The target is a putative aldolase from Pseudomonadota.

Target sequence: MDDAGAELLPAATPCFVMKVGHVPLVPYHRPGDPLAADLVAQTITRYGQQGTPIRAVMLSRLGPNVWHDSPAAAMATLEELEETAKLVHLSPTPPEPLTESQINDLRQTFGARW

Starting nanobody, numbered sequentially along the chain: QVQLQESGGGLVQPGGSLRLSCAASGSVDNIIGMGWYRQTPGNQRELVATIFFTGNLLYADSLKGRFTISRENAENTVYLQMNSLKPEDTAIYYCKYVASPGLGRLEYYWGQGTQVTVSS

In silico complex, binder last:
């Protein structure tokens, strides 16, 4: 079985959890490969069915694909993803992810989709 | 285990140039960022420059305009072109990669360091 649940970033900050959500990793496929499109579609469906719909995937070696209800909202999502990457890279050690209790508080208080 | 190795350091006169390279011993997938840090004795490592997976660049303010970071797409090799070198640029330069190899955790890789000395 592939590495289902493989994701680009942990729950590094409340803002990342709330504004971006999960970012699954999609293994490398050549540009235009219909298998990649099928896998992305399956991934979107899977995350939606478990109540944690996604707004981005990371296509290995190709880069992130980000979407939202409008171009402005998609850009804001990408900006938060980039800020999270900056925080992670500049940290001297991997940041400790939010605990399940902390994530559940975000779900209850703000409707986080994690 | 992936290991990073810097090259291109050495002794150069003020005003000179050097190009540093960072090579990985294996494949590193899903790189969050690739960058350069430097360290002088008695101080912490400080950021020089980073390329993020989105293509965005970040430079330390004091170095912008003299140093250029770039990467080789096929091999995930990162370069630092250093121009107009000054004695205060003397330091050990380290490369750093941060990656997400697919297990929901981050992997941090550091090189061994390469000495850059700017002196007459």
């Amino acid at each position: 079985m592939d590495d289902a649940g493989a994701e680009l970033l942990p729950a590094a900050t409340p803002c990342f959890v709330m504004k971006v959500g999960h970012v699954p990793l999609v293994p490398y496929h050549r540009p235009g490969d219909p298998l990649a499109a099928d896998l992305v579609a399956q991934t979107i469906t899977r995350y939606g069915q478990q109540g944690t719909p996604i707004r981005a995937v990371m296509l290995s070696r190709l880069g992130p694909n980000v979407w939202h209800d409008s171009p402005a909202a998609a850009m804001a999502t990408l900006e938060e993803l980039e800020e999270t990457a900056k925080l992670v890279h500049l940290s001297p050690t991997p940041p400790e992810p939010l605990t399940e209790s902390q994530i559940n508080d975000l779900r209850q208080t703000f409707g986080a989709r994690w | 285990q992936v290991q990073l190795q810097e090259s291109g350091g050495g002794l150069v006169q003020p005003g000179g140039s050097l190009r540093l390279s960072c090579a990985a011993s294996g494949s590193v997938d899903n790189i969050i960022g690739m960058g350069w840090y430097r360290q002088t004795p008695g101080n912490q490592r400080e950021l020089v420059a980073t390329i993020f997976f989105t293509g965005n660049l970040l430079y330390a303010d004091s170095l912008k305009g003299r140093f250029t970071i770039s990467r080789e797409n096929a091999e995930n090799t990162v370069y630092l072109q250093m121009n107009s070198l000054k004695p205060e640029d003397t330091a050990i330069y380290y490369c750093k990669y941060v990656a997400s190899p697919g297990l929901g955790r981050l992997e941090y890789y550091w090189g061994q360091g390469t000495q850059v000395t700017v002196s007459s």

All structures and binding changes here come from computation, and none has been observed experimentally.

The first design makes the change p.Gly33Arg in the binder's CDR1, and the modelled interface deteriorates sharply. Gly33 only grazes the target's His89, and with arginine in its place the complex has no reliable predicted arrangement. There are no new contacts to inspect, but a long, charged side chain probably cannot fit where glycine sits so close to the histidine.

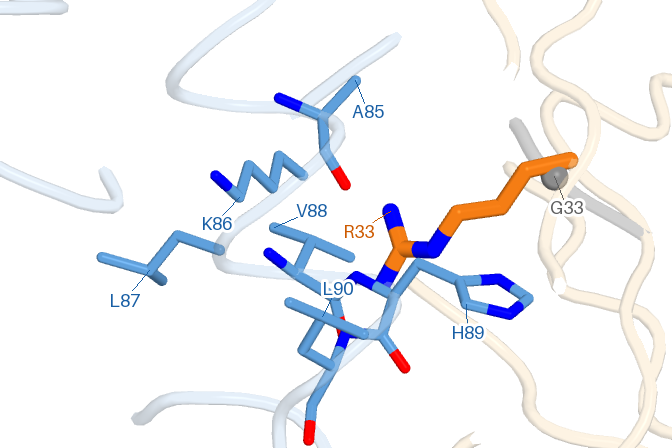
p.Gly33Arg laid onto the earlier design's pose near target Ala85, Lys86 and His89, with the old side chain gray, the new one orange and target residues blue. Throughout, dashed lines are the polar contacts of just the one model drawn; the text counts only contacts that most of the models share.

Also in CDR1, p.Ile32Tyr is predicted to diminish binding greatly. The binder's Ile32 nestles against Leu8, Leu9 and Ala85 of the target, a nonpolar patch well suited to a compact aliphatic group. The tyrosine variant cannot be placed with confidence, which suggests that the ring and its hydroxyl are too much for that space.

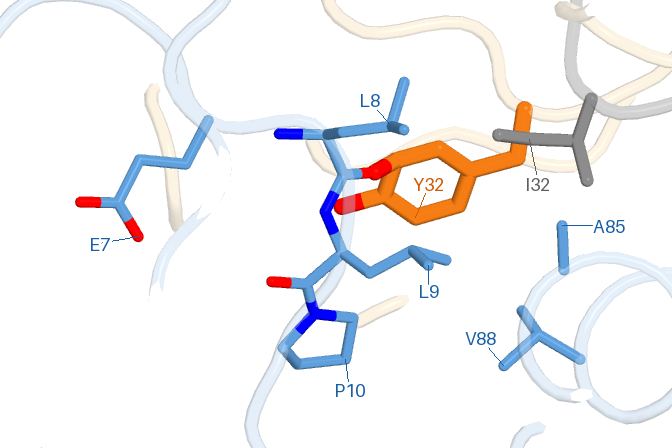
p.Ile32Tyr beside target Leu8, Leu9 and Ala85.

In CDR2, p.Phe52Asp is computed to be highly unfavorable. The binder's phenylalanine lies along a target helix, covering Ala85, Lys86 and His89, whereas aspartate leaves the binding mode uncertain. Although the lysine offers an opposite charge, that presumably cannot make up for losing a broad ring and having to strip water from a carboxylate.

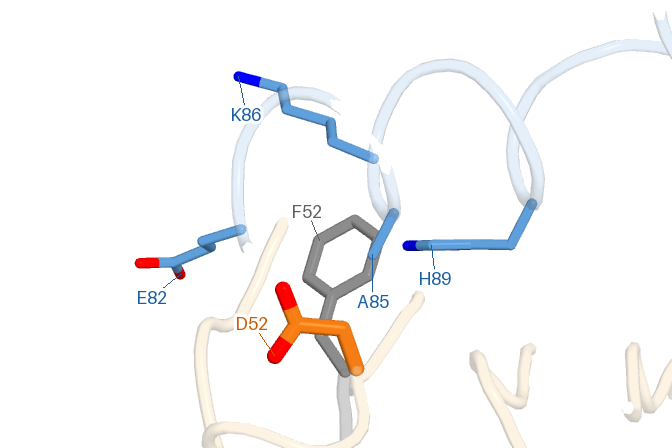
p.Phe52Asp with target Glu82, Ala85, Lys86 and His89.

With p.Tyr108Thr in CDR3, the modelled interaction gets weaker. The binder's Tyr108 hydrogen-bonds to the backbone of target Val88 and rests against Val88, Pro92, Thr93 and Pro94. The much shorter threonine just brushes Pro94. Elsewhere, binder Gly33 gains a backbone hydrogen bond to His89 and binder Thr54 meets Pro64, while binder Ser27 loses its bond to Arg61. These shifts apparently do not replace the ring.

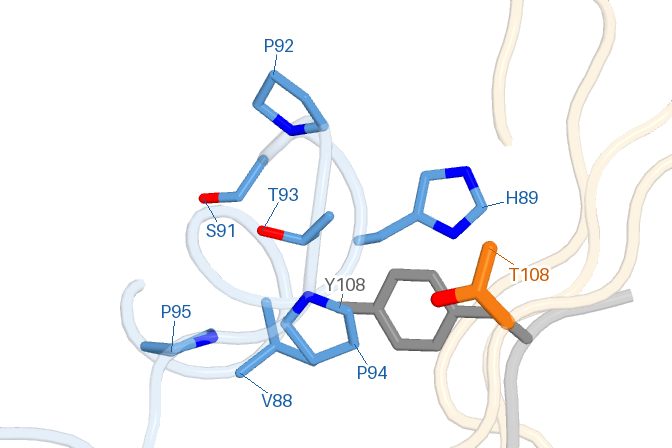
p.Tyr108Thr near target Val88, Pro92, Thr93 and Pro94.

The CDR2 change p.Asn56Asp is predicted to diminish binding. The binder's Asn56 hydrogen-bonds to target Glu82, for which its amide is a natural donor. Aspartate has nearly the same shape but puts a negative charge next to the glutamate, so repulsion is the likely cause. Binder Ile32 also loses contact with Leu9, and binder Tyr108 with Pro92.

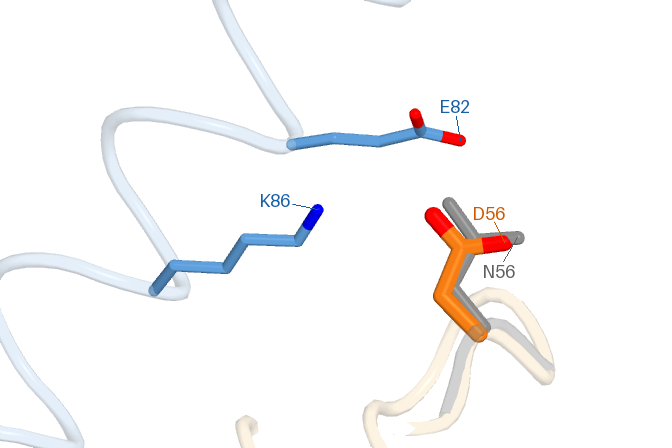
p.Asn56Asp next to target Glu82 and Lys86.

Next is p.Val98His in CDR3, where the modelled interface deteriorates severely. The binder's Val98 presses against target His89, and no dependable complex emerges for the histidine variant. Binder Thr50, Phe52 and Lys96 also gather around His89, so a larger, polar ring may well overcrowd the site.

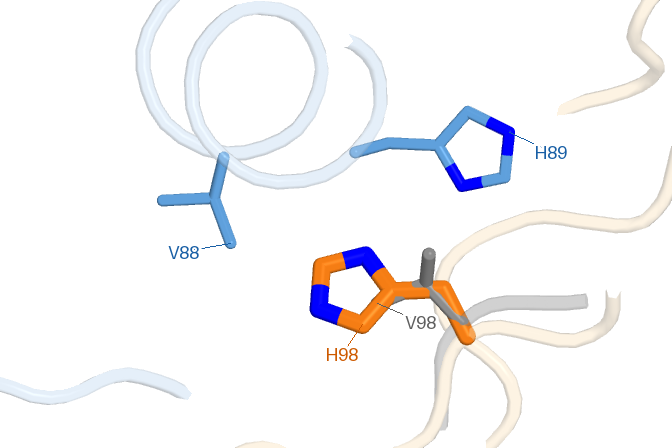
p.Val98His with target Val88 and His89.

Back in CDR1, p.Val28Thr is computed to be favorable. Neither valine nor threonine keeps a lasting contact with the target. Binder Thr54 now touches Pro64 and binder Ser27 gives up its hydrogen bond to Arg61, but both shifts also accompanied p.Tyr108Thr, so the contacts do not explain the gain. This design becomes the running best.

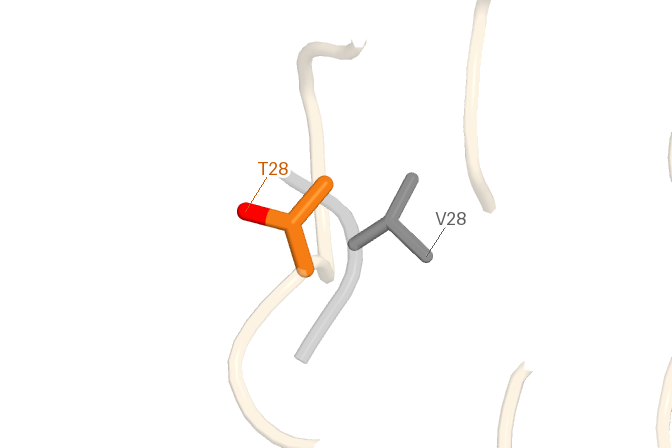
p.Val28Thr, with no target residue close enough to be drawn.

On that background, p.Gly33Ser is predicted to boost binding. Where the binder's glycine hardly reaches target His89, serine both sits against it and forms a hydrogen bond. Set beside the arginine result, this suggests room for a small polar group but not a long one. Binder Leu58 also picks up Lys86, while binder Thr54 lets go of Pro64. The running best now carries Thr28 and Ser33.

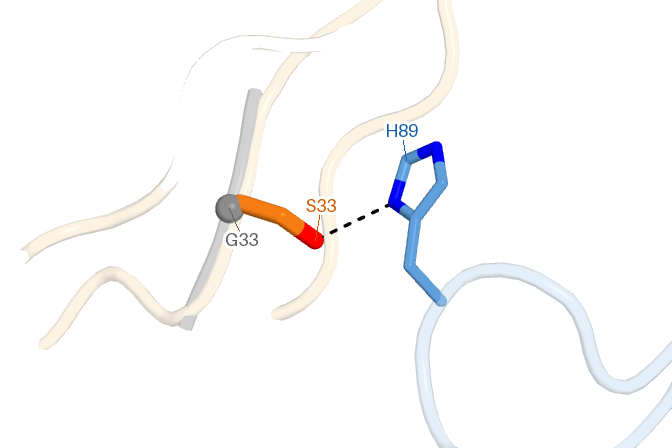
p.Gly33Ser beside target His89.

With p.Asn56Thr, predicted binding is essentially unchanged. Threonine's hydroxyl takes over the hydrogen bond that the binder's asparagine makes to target Glu82. Taken with the aspartate result, this suggests that an uncharged donor matters more here than its exact shape. The running best keeps Asn56.

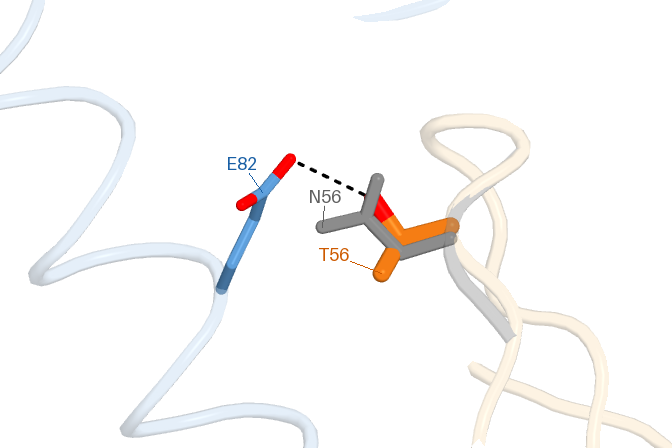
p.Asn56Thr facing target Glu82.

The CDR1 change p.Gly35Ala makes the modelled interaction much weaker. Glycine and alanine alike only skim target His89, and the differences appear in the binder's framework. Tyr37, which in the running best touches His89 and hydrogen-bonds to its backbone, loses both interactions, and binder Leu47 comes away from Leu90. The added methyl group plausibly nudges these neighbors out of position.

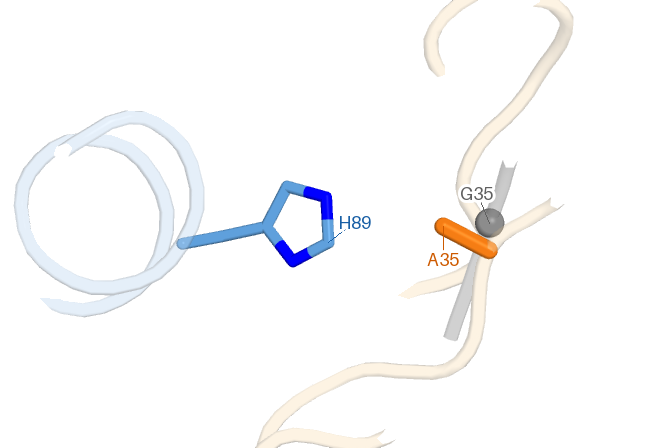
p.Gly35Ala near target His89.

In CDR3, p.Ser100Thr is computed to be strongly unfavorable. The binder's Ser100 touches target Leu8 and hydrogen-bonds to the backbone of Glu7 and Leu8. Threonine keeps the touch but loses the hydrogen bonds, perhaps because its branch prevents the hydroxyl from lining up. Binder Tyr37, Leu106 and Tyr108 also lose packing against His89, Leu9 and Val88, respectively, while Thr54 gains Pro64 and Tyr108 gains Ser91.

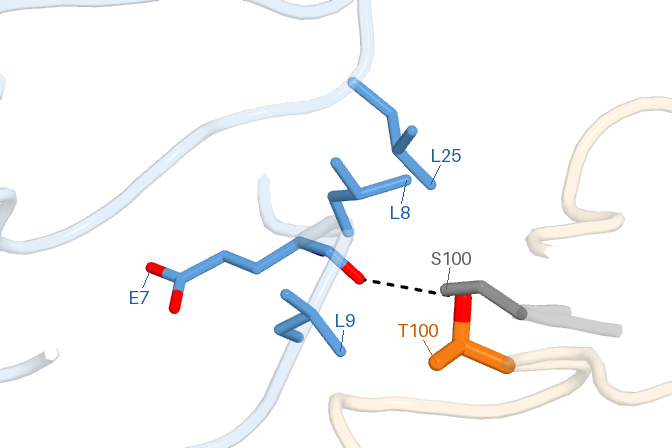
p.Ser100Thr with target Glu7, Leu8 and Leu9.

Returning to binder position 33, p.Ser33Tyr is predicted to diminish binding drastically. Serine fits against target His89 and hydrogen-bonds to it, while the tyrosine variant yields no trustworthy placement. Tyrosine has a hydroxyl too, but at the far end of a bulky ring. As with arginine, size is the probable obstacle.

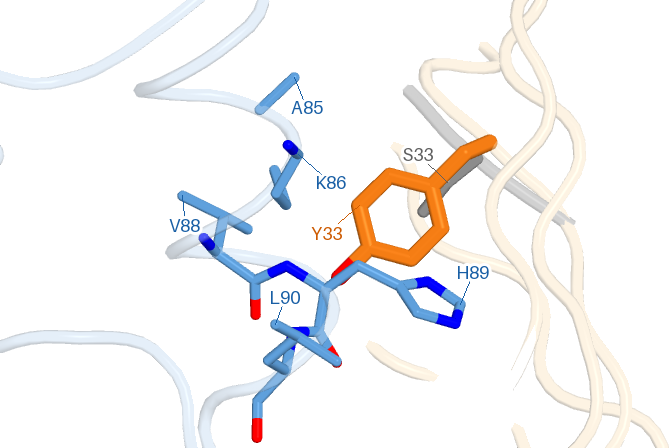
p.Ser33Tyr laid onto the earlier design's pose near target Ala85, Lys86 and His89.

The change p.Tyr108Thr comes up again, now alongside Thr28 and Ser33, and the modelled interface deteriorates, this time steeply. Once more the binder loses its hydrogen bond to the backbone of target Val88 and its spread over Val88, Pro92, Thr93 and Pro94, retaining only a faint touch on Pro94. No contacts are gained elsewhere this time, which may contribute to the larger drop.

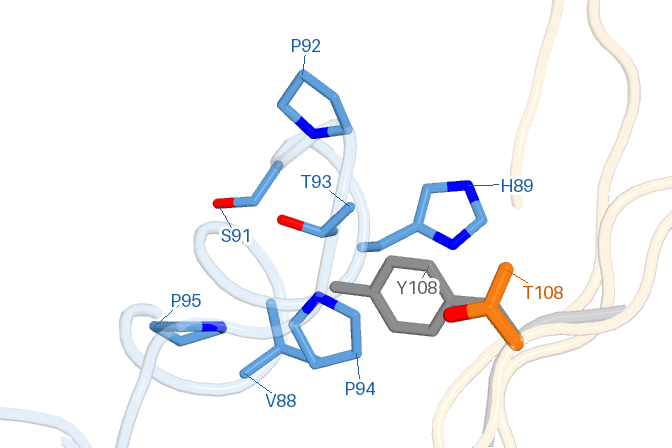
p.Tyr108Thr in the Thr28 and Ser33 background, near target Val88, Pro92 and Pro94.

At the same position, p.Tyr108Gln leaves the modelled interaction far weaker. Glutamine is longer than threonine and could in principle donate a hydrogen bond to target Val88, as tyrosine does, yet this variant has no well-defined position on the target. Both replacements lack a flat aromatic face, which seems to be what the target's proline-rich loop favors.

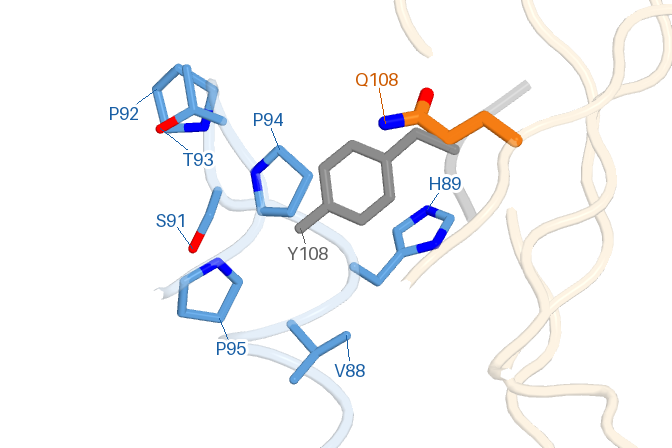
p.Tyr108Gln with target Val88, Pro92, Thr93 and Pro94.

With p.Ala99Pro in CDR3, the modelled interface improves. Neither residue makes steady contact with the target, so the effect is presumably indirect: proline restricts the backbone and may hold the loop in a useful shape next to binder Ser100. Binder Leu103 gains contact with Ala6, Asn30 with Ser60 and Thr54 with Pro64, while binder Ile32 parts from Leu8, Leu106 from Leu9 and Tyr108 from the side of Val88. This mixed exchange does not settle the cause. Pro99 joins the running best.

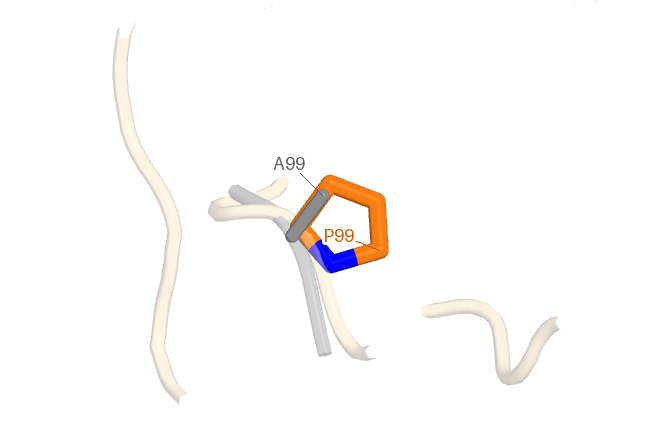
p.Ala99Pro, with no target residue near enough to be shown.

One residue along, p.Ser100Asn is computed to be very unfavorable. The binder's serine still touches target Leu8 and bonds to the backbone of Glu7 and Leu8, whereas the asparagine variant cannot be positioned reliably. Asparagine and threonine can both form hydrogen bonds, so their shared result points to a tight spot that suits serine's small size.

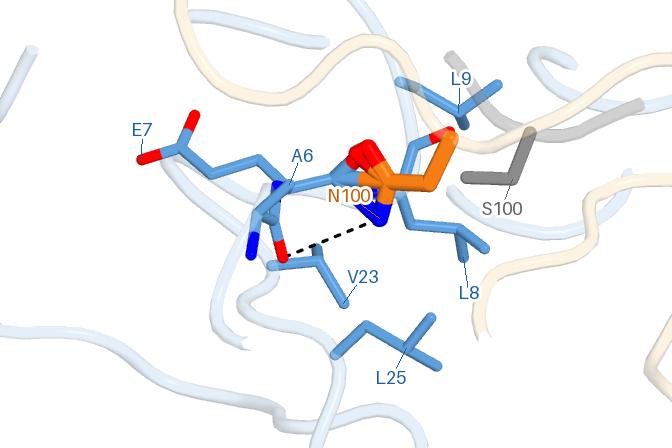
p.Ser100Asn with target Glu7, Leu8 and Leu25.

The best design overall combines p.Val28Thr, p.Gly33Ser and p.Ala99Pro. Its interface is modelled with confidence, and it is predicted to bind far better than the starting nanobody.

Final sequence: QVQLQESGGGLVQPGGSLRLSCAASGSTDNIISMGWYRQTPGNQRELVATIFFTGNLLYADSLKGRFTISRENAENTVYLQMNSLKPEDTAIYYCKYVPSPGLGRLEYYWGQGTQVTVSS

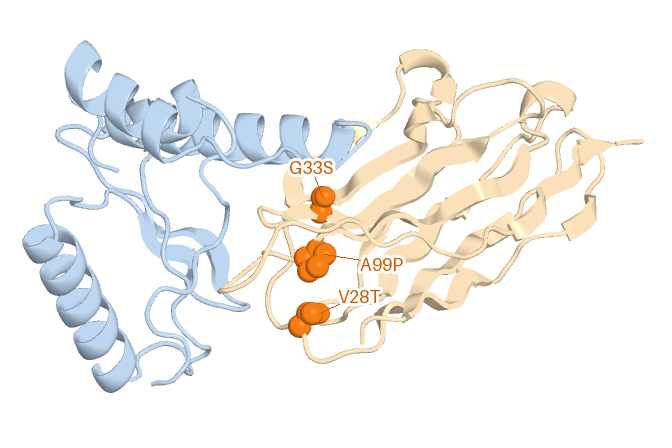
The whole final complex, with the target pale blue, the binder pale orange and the side chains that differ from the start as orange spheres.

For this target, the predictions favor a close fit around His89, which binder Ser33, Tyr37, Thr50, Phe52 and Lys96 all engage. Position 33 does best with a small hydrogen-bonding side chain, and the ring at 52 is worth keeping. The same site favors glycine at 35 and compact valine at 98.

The target's nonpolar surfaces call for matching side chains: binder Ile32 against Leu9 and Ala85, and Tyr108 along Pro92 to Pro94, where it also bonds to the target backbone. Binder Phe53 covers Leu8, Met58, Pro64, Leu81 and Ala85, binder Leu47 and Leu58 meet Leu90, and binder Asp29 forms a salt bridge with Arg61, although none of these was varied.

Among the polar contacts, the predictions favor serine at binder position 100 for the backbone of target Glu7 and Leu8, and a neutral donor, asparagine or threonine, at 56 for Glu82. Thr28 and Pro99 are favored without steadily touching the target, so loop positions outside the contact surface deserve attention too. The things to avoid are extra bulk at 32, 35, 98 and 100, large residues at 33, trading the rings at 52 and 108 for smaller polar groups, and a negative charge facing Glu82.